Scientist: The target is a CSD domain-containing protein from Pedobacter: MRLGTVKFYDDEKGFGLITPSNGGKDLVVSAQGLVDKIKTKNIVVFDLNFSNSNVEVIKVSVLKS
The starting antibody Fv is: VH: EVQLVESGGGLVQPGGSLRLSCAASGFTFDIAEIHWVRQAPGKGLEWVASIRIIRGKTSYADSVKGRFTISADTSKNTAYLQMNSLRAEDTAVYYCARSGQYSVYNFFPYWGQGTLVTVSS VL: DIQMTQSPSSLSASVGDRVTITCRASQSIDDELAWYQQKPGKAPKLLIYSARYLSSGVPSRFSGSRSGTDFTLTISSLQPEDFATYYCQQDNGTPVPLITFGQGTKVEIK

Predicted complex (target, then binder):
Amino acid sequence: MRLGTVKFYDDEKGFGLITPSNGGKDLVVSAQGLVDKIKTKNIVVFDLNFSNSNVEVIKVSVLKS
Amino acid sequence: EVQLVESGGGLVQPGGSLRLSCAASGFTFDIAEIHWVRQAPGKGLEWVASIRIIRGKTSYADSVKGRFTISADTSKNTAYLQMNSLRAEDTAVYYCARSGQYSVYNFFPYWGQGTLVTVSS
Amino acid sequence: DIQMTQSPSSLSASVGDRVTITCRASQSIDDELAWYQQKPGKAPKLLIYSARYLSSGVPSRFSGSRSGTDFTLTISSLQPEDFATYYCQQDNGTPVPLITFGQGTKVEIK
Repeated sequence: MRLGTVKFYDDEKGFGLITPSNGGKDLVVSAQGLVDKIKTKNIVVFDLNFSNSNVEVIKVSVLKS
Repeated sequence: EVQLVESGGGLVQPGGSLRLSCAASGFTFDIAEIHWVRQAPGKGLEWVASIRIIRGKTSYADSVKGRFTISADTSKNTAYLQMNSLRAEDTAVYYCARSGQYSVYNFFPYWGQGTLVTVSS
Repeated sequence: DIQMTQSPSSLSASVGDRVTITCRASQSIDDELAWYQQKPGKAPKLLIYSARYLSSGVPSRFSGSRSGTDFTLTISSLQPEDFATYYCQQDNGTPVPLITFGQGTKVEIK
């Protein structure tokens, strides 16, 4: 389980960026990776999926505030 | 059906300039991270530059900083490598490569065919 | 910068042999390492990503493993099409990507 902050999410284009809390580059997230609707500054938890020669962000959930 | 096609290679004198193109298709270009990797004749692979298109963030190997500029034109689905002040040691086949779509890490399942740049007097 | 030291630089092997190639990172890179195969005149082909995951379409005779900063590519039973040069590649995972390839290992027919 990983933590991050939503930098932005574009509802029309169906993608956005999450800044991981432990450092590293901003991660692209698609609509398919979301459990919750997300917006700028949301703190999220997420997992990684290893499939099809790819490592993707999945199961993105918002920590309630 | 991901395709990357490099063009613009050729023979150029030291100190000269050349612009390489990487025409992309079969994926969402706006969110891609495009890399240039070169290989001198008979030598290994050397990473050159990258652009993360969503934010326009660029990075360069020390060997090319200040001389090469990577850019992208989303209206043409094309990345570019502008190479200035070319040196003999820049002679190589230049590949464009892409990480997996939505990828956390820069591992390259997709490569172009390469374009040869020869820097010689 | 992270340096990748790949060994051996070349090896000769027969069809059916088990082949092992190693890369050592100069500092910890977690599992952020890939292996590529390259044949003359062709672009590299991704074999293994994240140290141990098989890329799509790659035969199961290829495998990857990690012990600390030592990474291993193994071909369990070498086939005629496996004679090529192999490269490891790291991604350091920082906000400013710095990507480094090993020097390569040429696998030749004995």

Colleague: Every structure and binding effect here is a computed prediction, with none measured in a laboratory.

Scientist: Numbering each chain sequentially, is light-chain Ser50→Tyr beneficial, detrimental or neutral?

Colleague: Beneficial, as predicted, and it becomes the incumbent. Both residues meet target Phe50 from CDR-L2, but tyrosine probably offers that ring a broader surface. Light-chain Pro95 loses its contact with target Gly24.

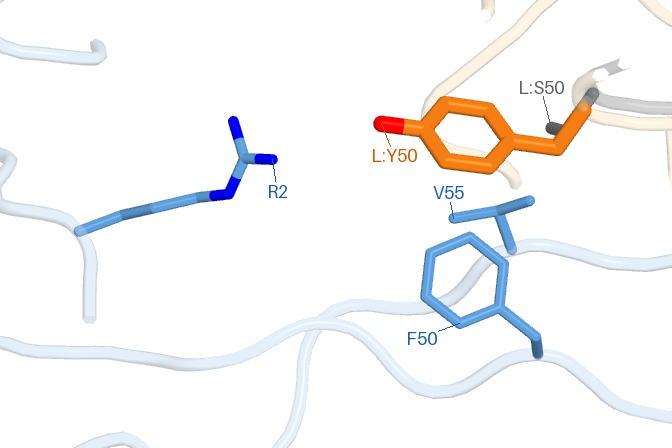
Light-chain Ser50→Tyr, old side chain gray and new orange, with target Arg2, Phe50 and Val55 in blue. The close-ups each come from a single predicted structure, whose polar contacts are dashed; the description keeps to bonds found in a majority of the models.

Scientist: Would you keep or drop light-chain Tyr49→Thr?

Colleague: Drop it; predicted binding suffers badly. This framework tyrosine hydrogen-bonds to the target's Ser51 backbone and lies against its Ser53, Asn54 and Val55. The variant cannot be placed reliably, but threonine is probably too short to cover that patch.

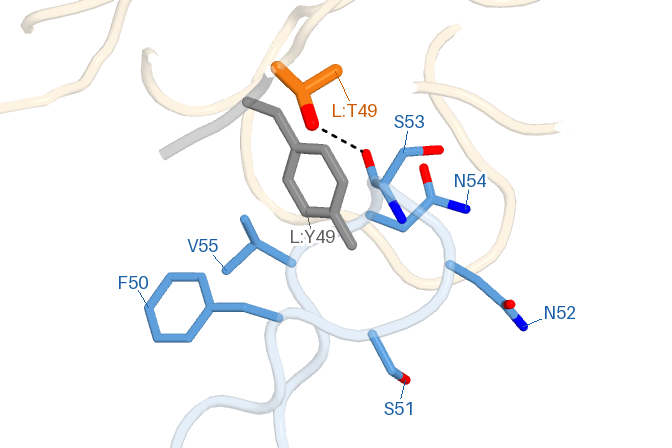
Light-chain Tyr49→Thr, with target Phe50 through Val55.

Scientist: Does heavy-chain Arg52→Trp hurt binding?

Colleague: Yes, severely, in the prediction. The CDR-H2 arginine hydrogen-bonds to the backbone of target Asp26. A rigid, bulky indole may crowd this spot, though the new geometry is uncertain.

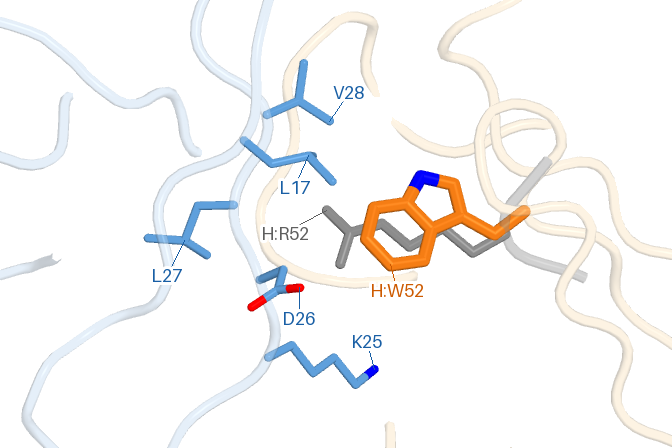
Heavy-chain Arg52→Trp, with target Leu17 and Lys25 through Val28.

Scientist: Any benefit from heavy-chain Arg52→Ile + light-chain Tyr49→Gln?

Colleague: None; it's a large predicted liability. Isoleucine cannot make the bond to target Asp26, and glutamine has no ring to cover target Ser53 through Val55. No dependable structure emerges, and neither substitution can be singled out.

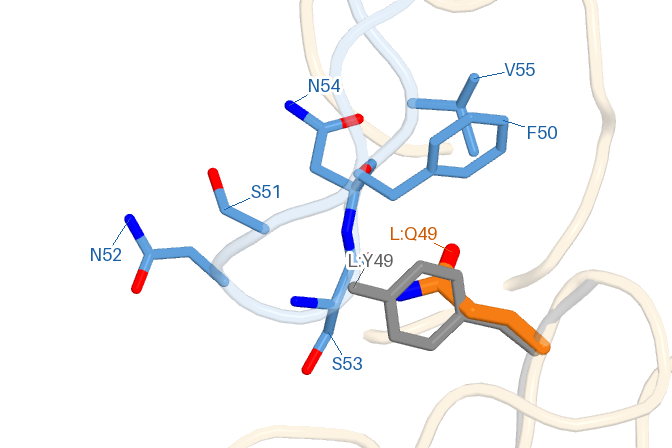
Light-chain Tyr49→Gln, laid onto the earlier design's pose, with target Phe50 through Val55.

Scientist: Could heavy-chain Tyr102→Leu + light-chain Ser55→Glu give a tighter hold?

Colleague: No, a much looser one is expected. The CDR-H3 tyrosine rests on target Val28, Ser30 and Glu56, while the CDR-L2 serine hydrogen-bonds to target Ser53. The new contacts are unresolved; losing the flat ring, adding a long charged group, or both could be responsible.

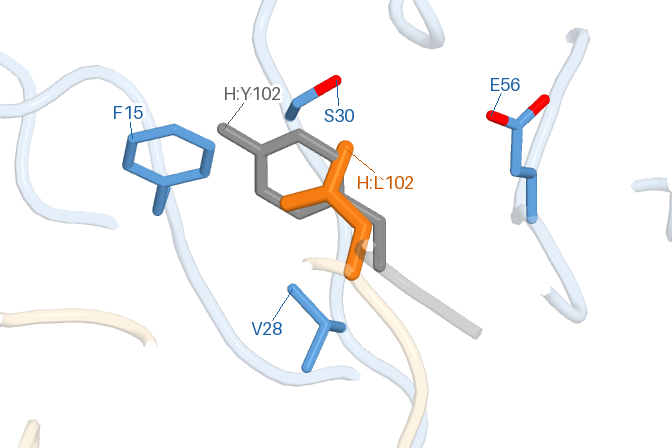
Heavy-chain Tyr102→Leu, with target Phe15, Val28, Ser30 and Glu56.

Scientist: Would heavy-chain Glu33→Leu + Ile54→Val help or hurt?

Colleague: Hurt, as modelled. Leucine gives up CDR-H1's salt bridge to target Lys25. In CDR-H2, isoleucine touches target Phe8, Phe15 and Leu17, whereas the smaller valine meets target Lys13 and Phe15. Hydrogen bonds to target Asp26 and Asn54 also disappear. New ones to target Val55 and Lys25, and a salt bridge from heavy-chain Asp30 to target Lys13, apparently don't compensate.

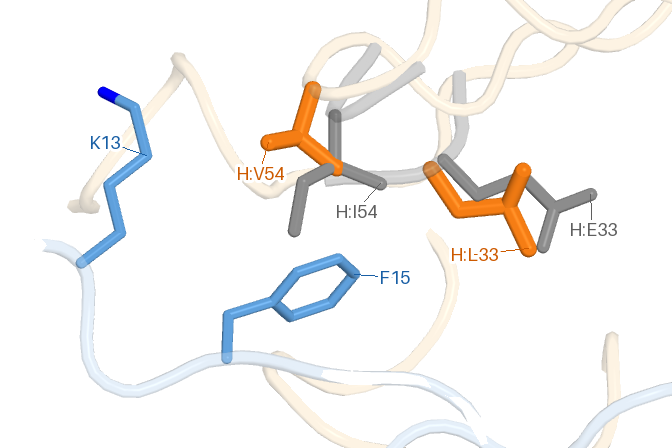
Heavy-chain Glu33→Leu + Ile54→Val, the old binder laid onto the new pose, with target Lys13 and Phe15.

Scientist: How would you label heavy-chain Ser103→Asp?

Colleague: Detrimental, by prediction. This CDR-H3 serine hydrogen-bonds to target Asn54. Aspartate's placement is unclear, but exchanging a hydroxyl donor for a charged acceptor may spoil that pairing.

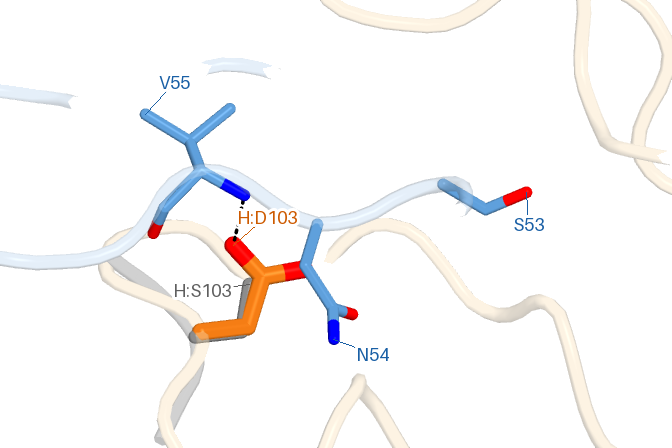
Heavy-chain Ser103→Asp, with target Ser53, Asn54 and Val55.

Scientist: Keep or drop heavy-chain Gly100→Arg + Tyr102→Pro?

Colleague: Drop it; computed binding falls sharply. Glycine only grazes target Asn54, while tyrosine covers target Val28, Ser30 and Glu56. Proline removes the aromatic ring, and both substitutions could reshape CDR-H3, but there is no trustworthy structure to confirm it.

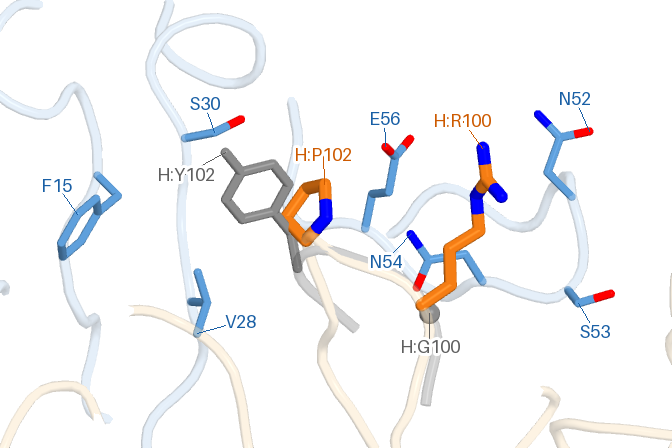
Heavy-chain Gly100→Arg + Tyr102→Pro, with target Val28, Ser30, Asn54 and Glu56.

Scientist: Does heavy-chain Tyr102→Phe hurt?

Colleague: No, predicted binding is essentially unchanged. Phenylalanine keeps the contacts with target Val28, Ser30 and Glu56, suggesting that the ring does the work and the hydroxyl is dispensable. The incumbent retains tyrosine.

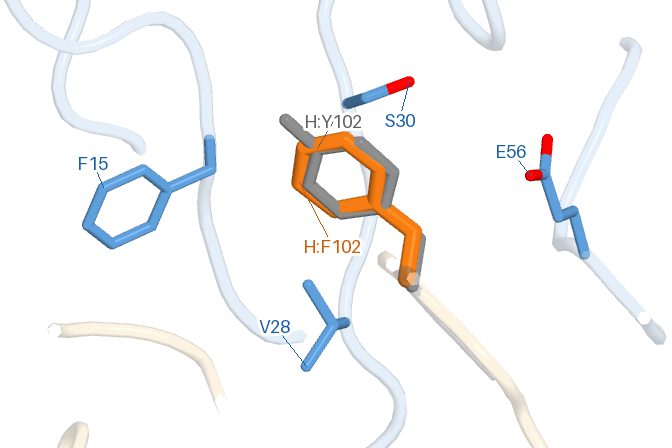
Heavy-chain Tyr102→Phe, with target Phe15, Val28, Ser30 and Glu56.

Scientist: Any benefit from heavy-chain Gly100→Leu + light-chain Asn92→Thr?

Colleague: None; it's modelled as a major liability. The glycine brushes target Asn54, and the CDR-L3 asparagine has no consistent target partner. Those contacts don't explain the loss, and the variant's binding geometry is uncertain.

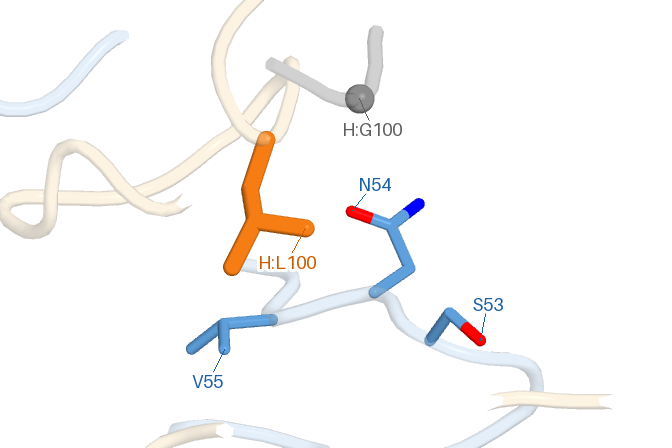
Heavy-chain Gly100→Leu, with target Ser53, Asn54 and Val55.

Scientist: Could heavy-chain Glu33→Asp tighten the hold?

Colleague: No, the predicted hold stays similar, so glutamate remains. The shorter aspartate scarcely reaches target Lys25, but light-chain Asp91 picks up a salt bridge to that lysine, perhaps replacing the lost one. Heavy-chain Arg55 also comes against the like-charged target Lys7.

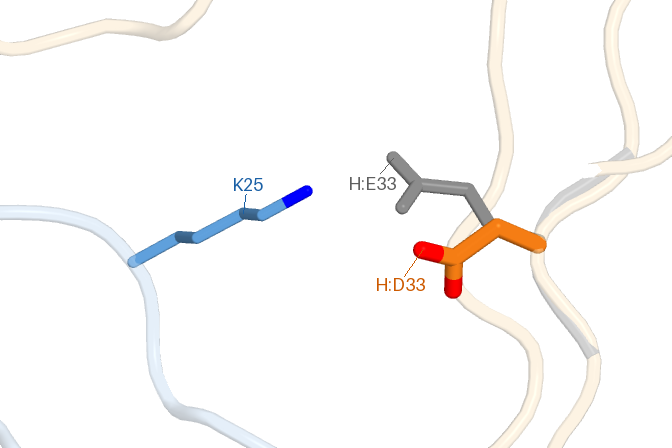
Heavy-chain Glu33→Asp, with target Lys25.

Scientist: Would heavy-chain Arg55→Tyr + light-chain Tyr49→Ala help or hurt?

Colleague: Hurt greatly, the prediction says. The CDR-H2 arginine leans on target Phe8, and the light-chain tyrosine engages target Ser51 and Ser53 through Val55. Their replacements cannot be located with confidence. Losing the light-chain ring fits the earlier threonine result, though the heavy-chain substitution may contribute.

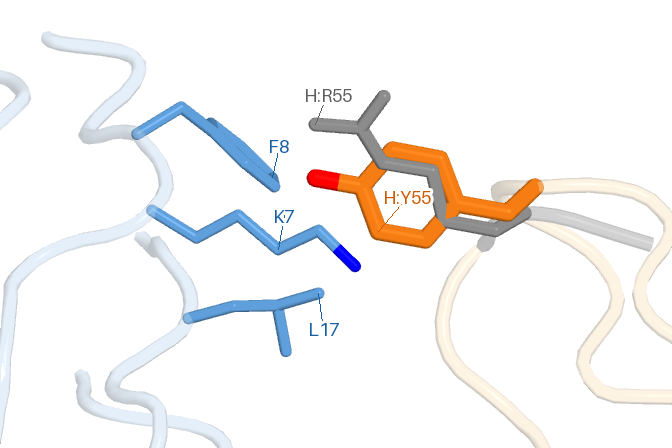
Heavy-chain Arg55→Tyr, with target Lys7, Phe8 and Leu17.

Scientist: Which label fits heavy-chain Pro109→Val + light-chain Gly93→Asn?

Colleague: Beneficial, as computed, and both join the incumbent. In CDR-H3, valine touches target Ser53 as proline does. In CDR-L3, asparagine reaches target Lys25, where glycine has no lasting contact. Heavy-chain Arg55 leaves target Phe8 and nears target Lys7. The added contact or altered loop flexibility might help, but their shares can't be separated.

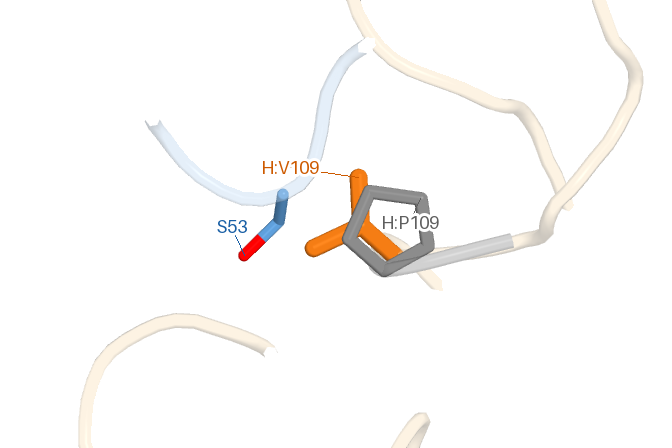
Heavy-chain Pro109→Val, with target Ser53.

Scientist: Would you keep heavy-chain Gly100→Lys?

Colleague: Either way; predicted binding hardly shifts, and the incumbent keeps glycine. Lysine extends a glancing contact with target Asn54 into packing against it and target Ser53, but heavy-chain Val109 loses that serine, possibly an even trade. Heavy-chain Arg55 also touches target Lys7. So position 100 can accept a long side chain, at least in this background.

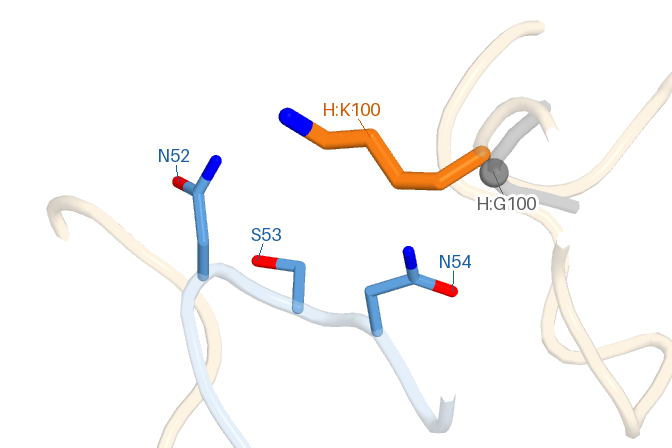
Heavy-chain Gly100→Lys, with target Asn52, Ser53 and Asn54.

Scientist: Does heavy-chain Arg52→His hurt?

Colleague: Yes, it hurts predicted binding. Histidine loses the bond to the target's Asp26 backbone and only skims its Val28. Nearby heavy-chain Ile54 loses target Phe8, suggesting that the ring disturbs neighbouring packing.

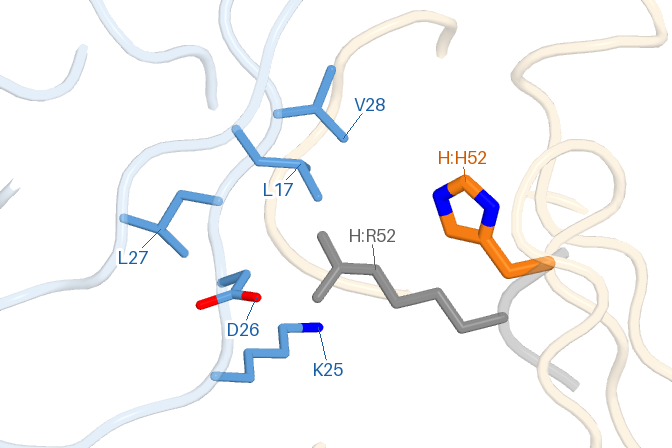
Heavy-chain Arg52→His, with target Leu17 and Lys25 through Val28.

Scientist: Any benefit from heavy-chain Arg52→Asp?

Colleague: Yes, a predicted benefit, making this the incumbent. Aspartate also loses the bond to target Asp26 and makes no stable target contact itself. However, heavy-chain Asp30 gains a salt bridge to target Lys13 and contact with target Phe15, heavy-chain Ile54 adds target Val28, and heavy-chain Arg55 moves away from target Lys7. The gain looks indirect: a small acid may suit the lysine-rich surroundings and let its neighbours settle where tryptophan and histidine do not.

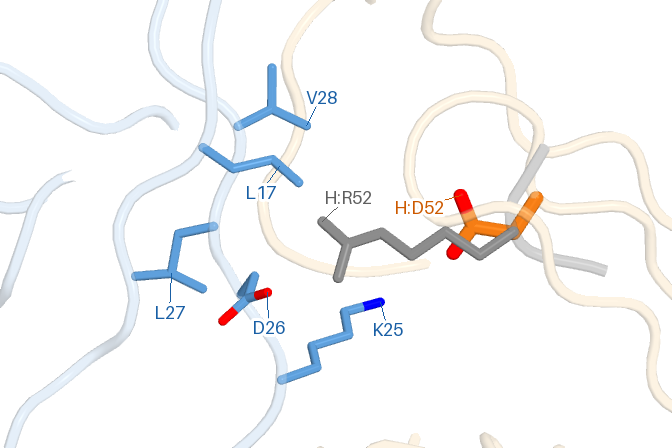
Heavy-chain Arg52→Asp, with target Leu17 and Lys25 through Val28.

Scientist: Which design is best overall?

Colleague: The one carrying heavy-chain Arg52→Asp + Pro109→Val and light-chain Ser50→Tyr + Gly93→Asn. It is predicted to bind far better than the start, with a confidently modelled interface: VH: EVQLVESGGGLVQPGGSLRLSCAASGFTFDIAEIHWVRQAPGKGLEWVASIDIIRGKTSYADSVKGRFTISADTSKNTAYLQMNSLRAEDTAVYYCARSGQYSVYNFFVYWGQGTLVTVSS VL: DIQMTQSPSSLSASVGDRVTITCRASQSIDDELAWYQQKPGKAPKLLIYYARYLSSGVPSRFSGSRSGTDFTLTISSLQPEDFATYYCQQDNNTPVPLITFGQGTKVEIK

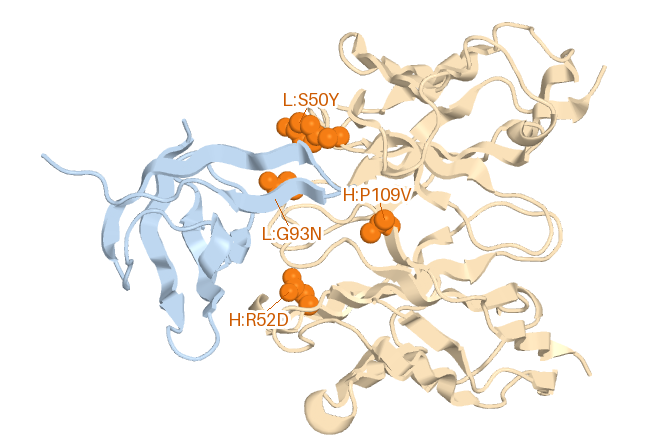
The final complex, target pale blue and binder pale orange, with side chains that differ from the start as orange spheres.

Scientist: What does this target want from a binder?

Colleague: The predictions favor aromatic cover for the target's Phe50 to Val55 stretch. Light-chain Tyr50 and Tyr53 meet the phenylalanine, and light-chain Tyr49 spans much of the rest. Small hydroxyl groups suit its polar residues, with light-chain Ser55 and Ser56 bonding to target Ser53, and heavy-chain Ser103 to target Asn54. Heavy-chain Val104 pairs backbones with target Val55.

They also favor an aromatic ring at heavy-chain 102, and retain heavy-chain Ile54 against the target's hydrophobic Phe8, Phe15, Leu17 and Val28. Target Lys13 and Lys25 take acidic partners, heavy-chain Asp30 and Glu33, while aspartate does best of the residues tried at heavy-chain 52. Heavy-chain Val109 and light-chain Asn93 are supported only as a pair.

The predictions argue against shrinking light-chain Tyr49, putting tryptophan or histidine at heavy-chain 52, or placing aspartate at heavy-chain 103. Removing the aromatic ring at heavy-chain 102 also looks risky, though that evidence comes only from paired substitutions.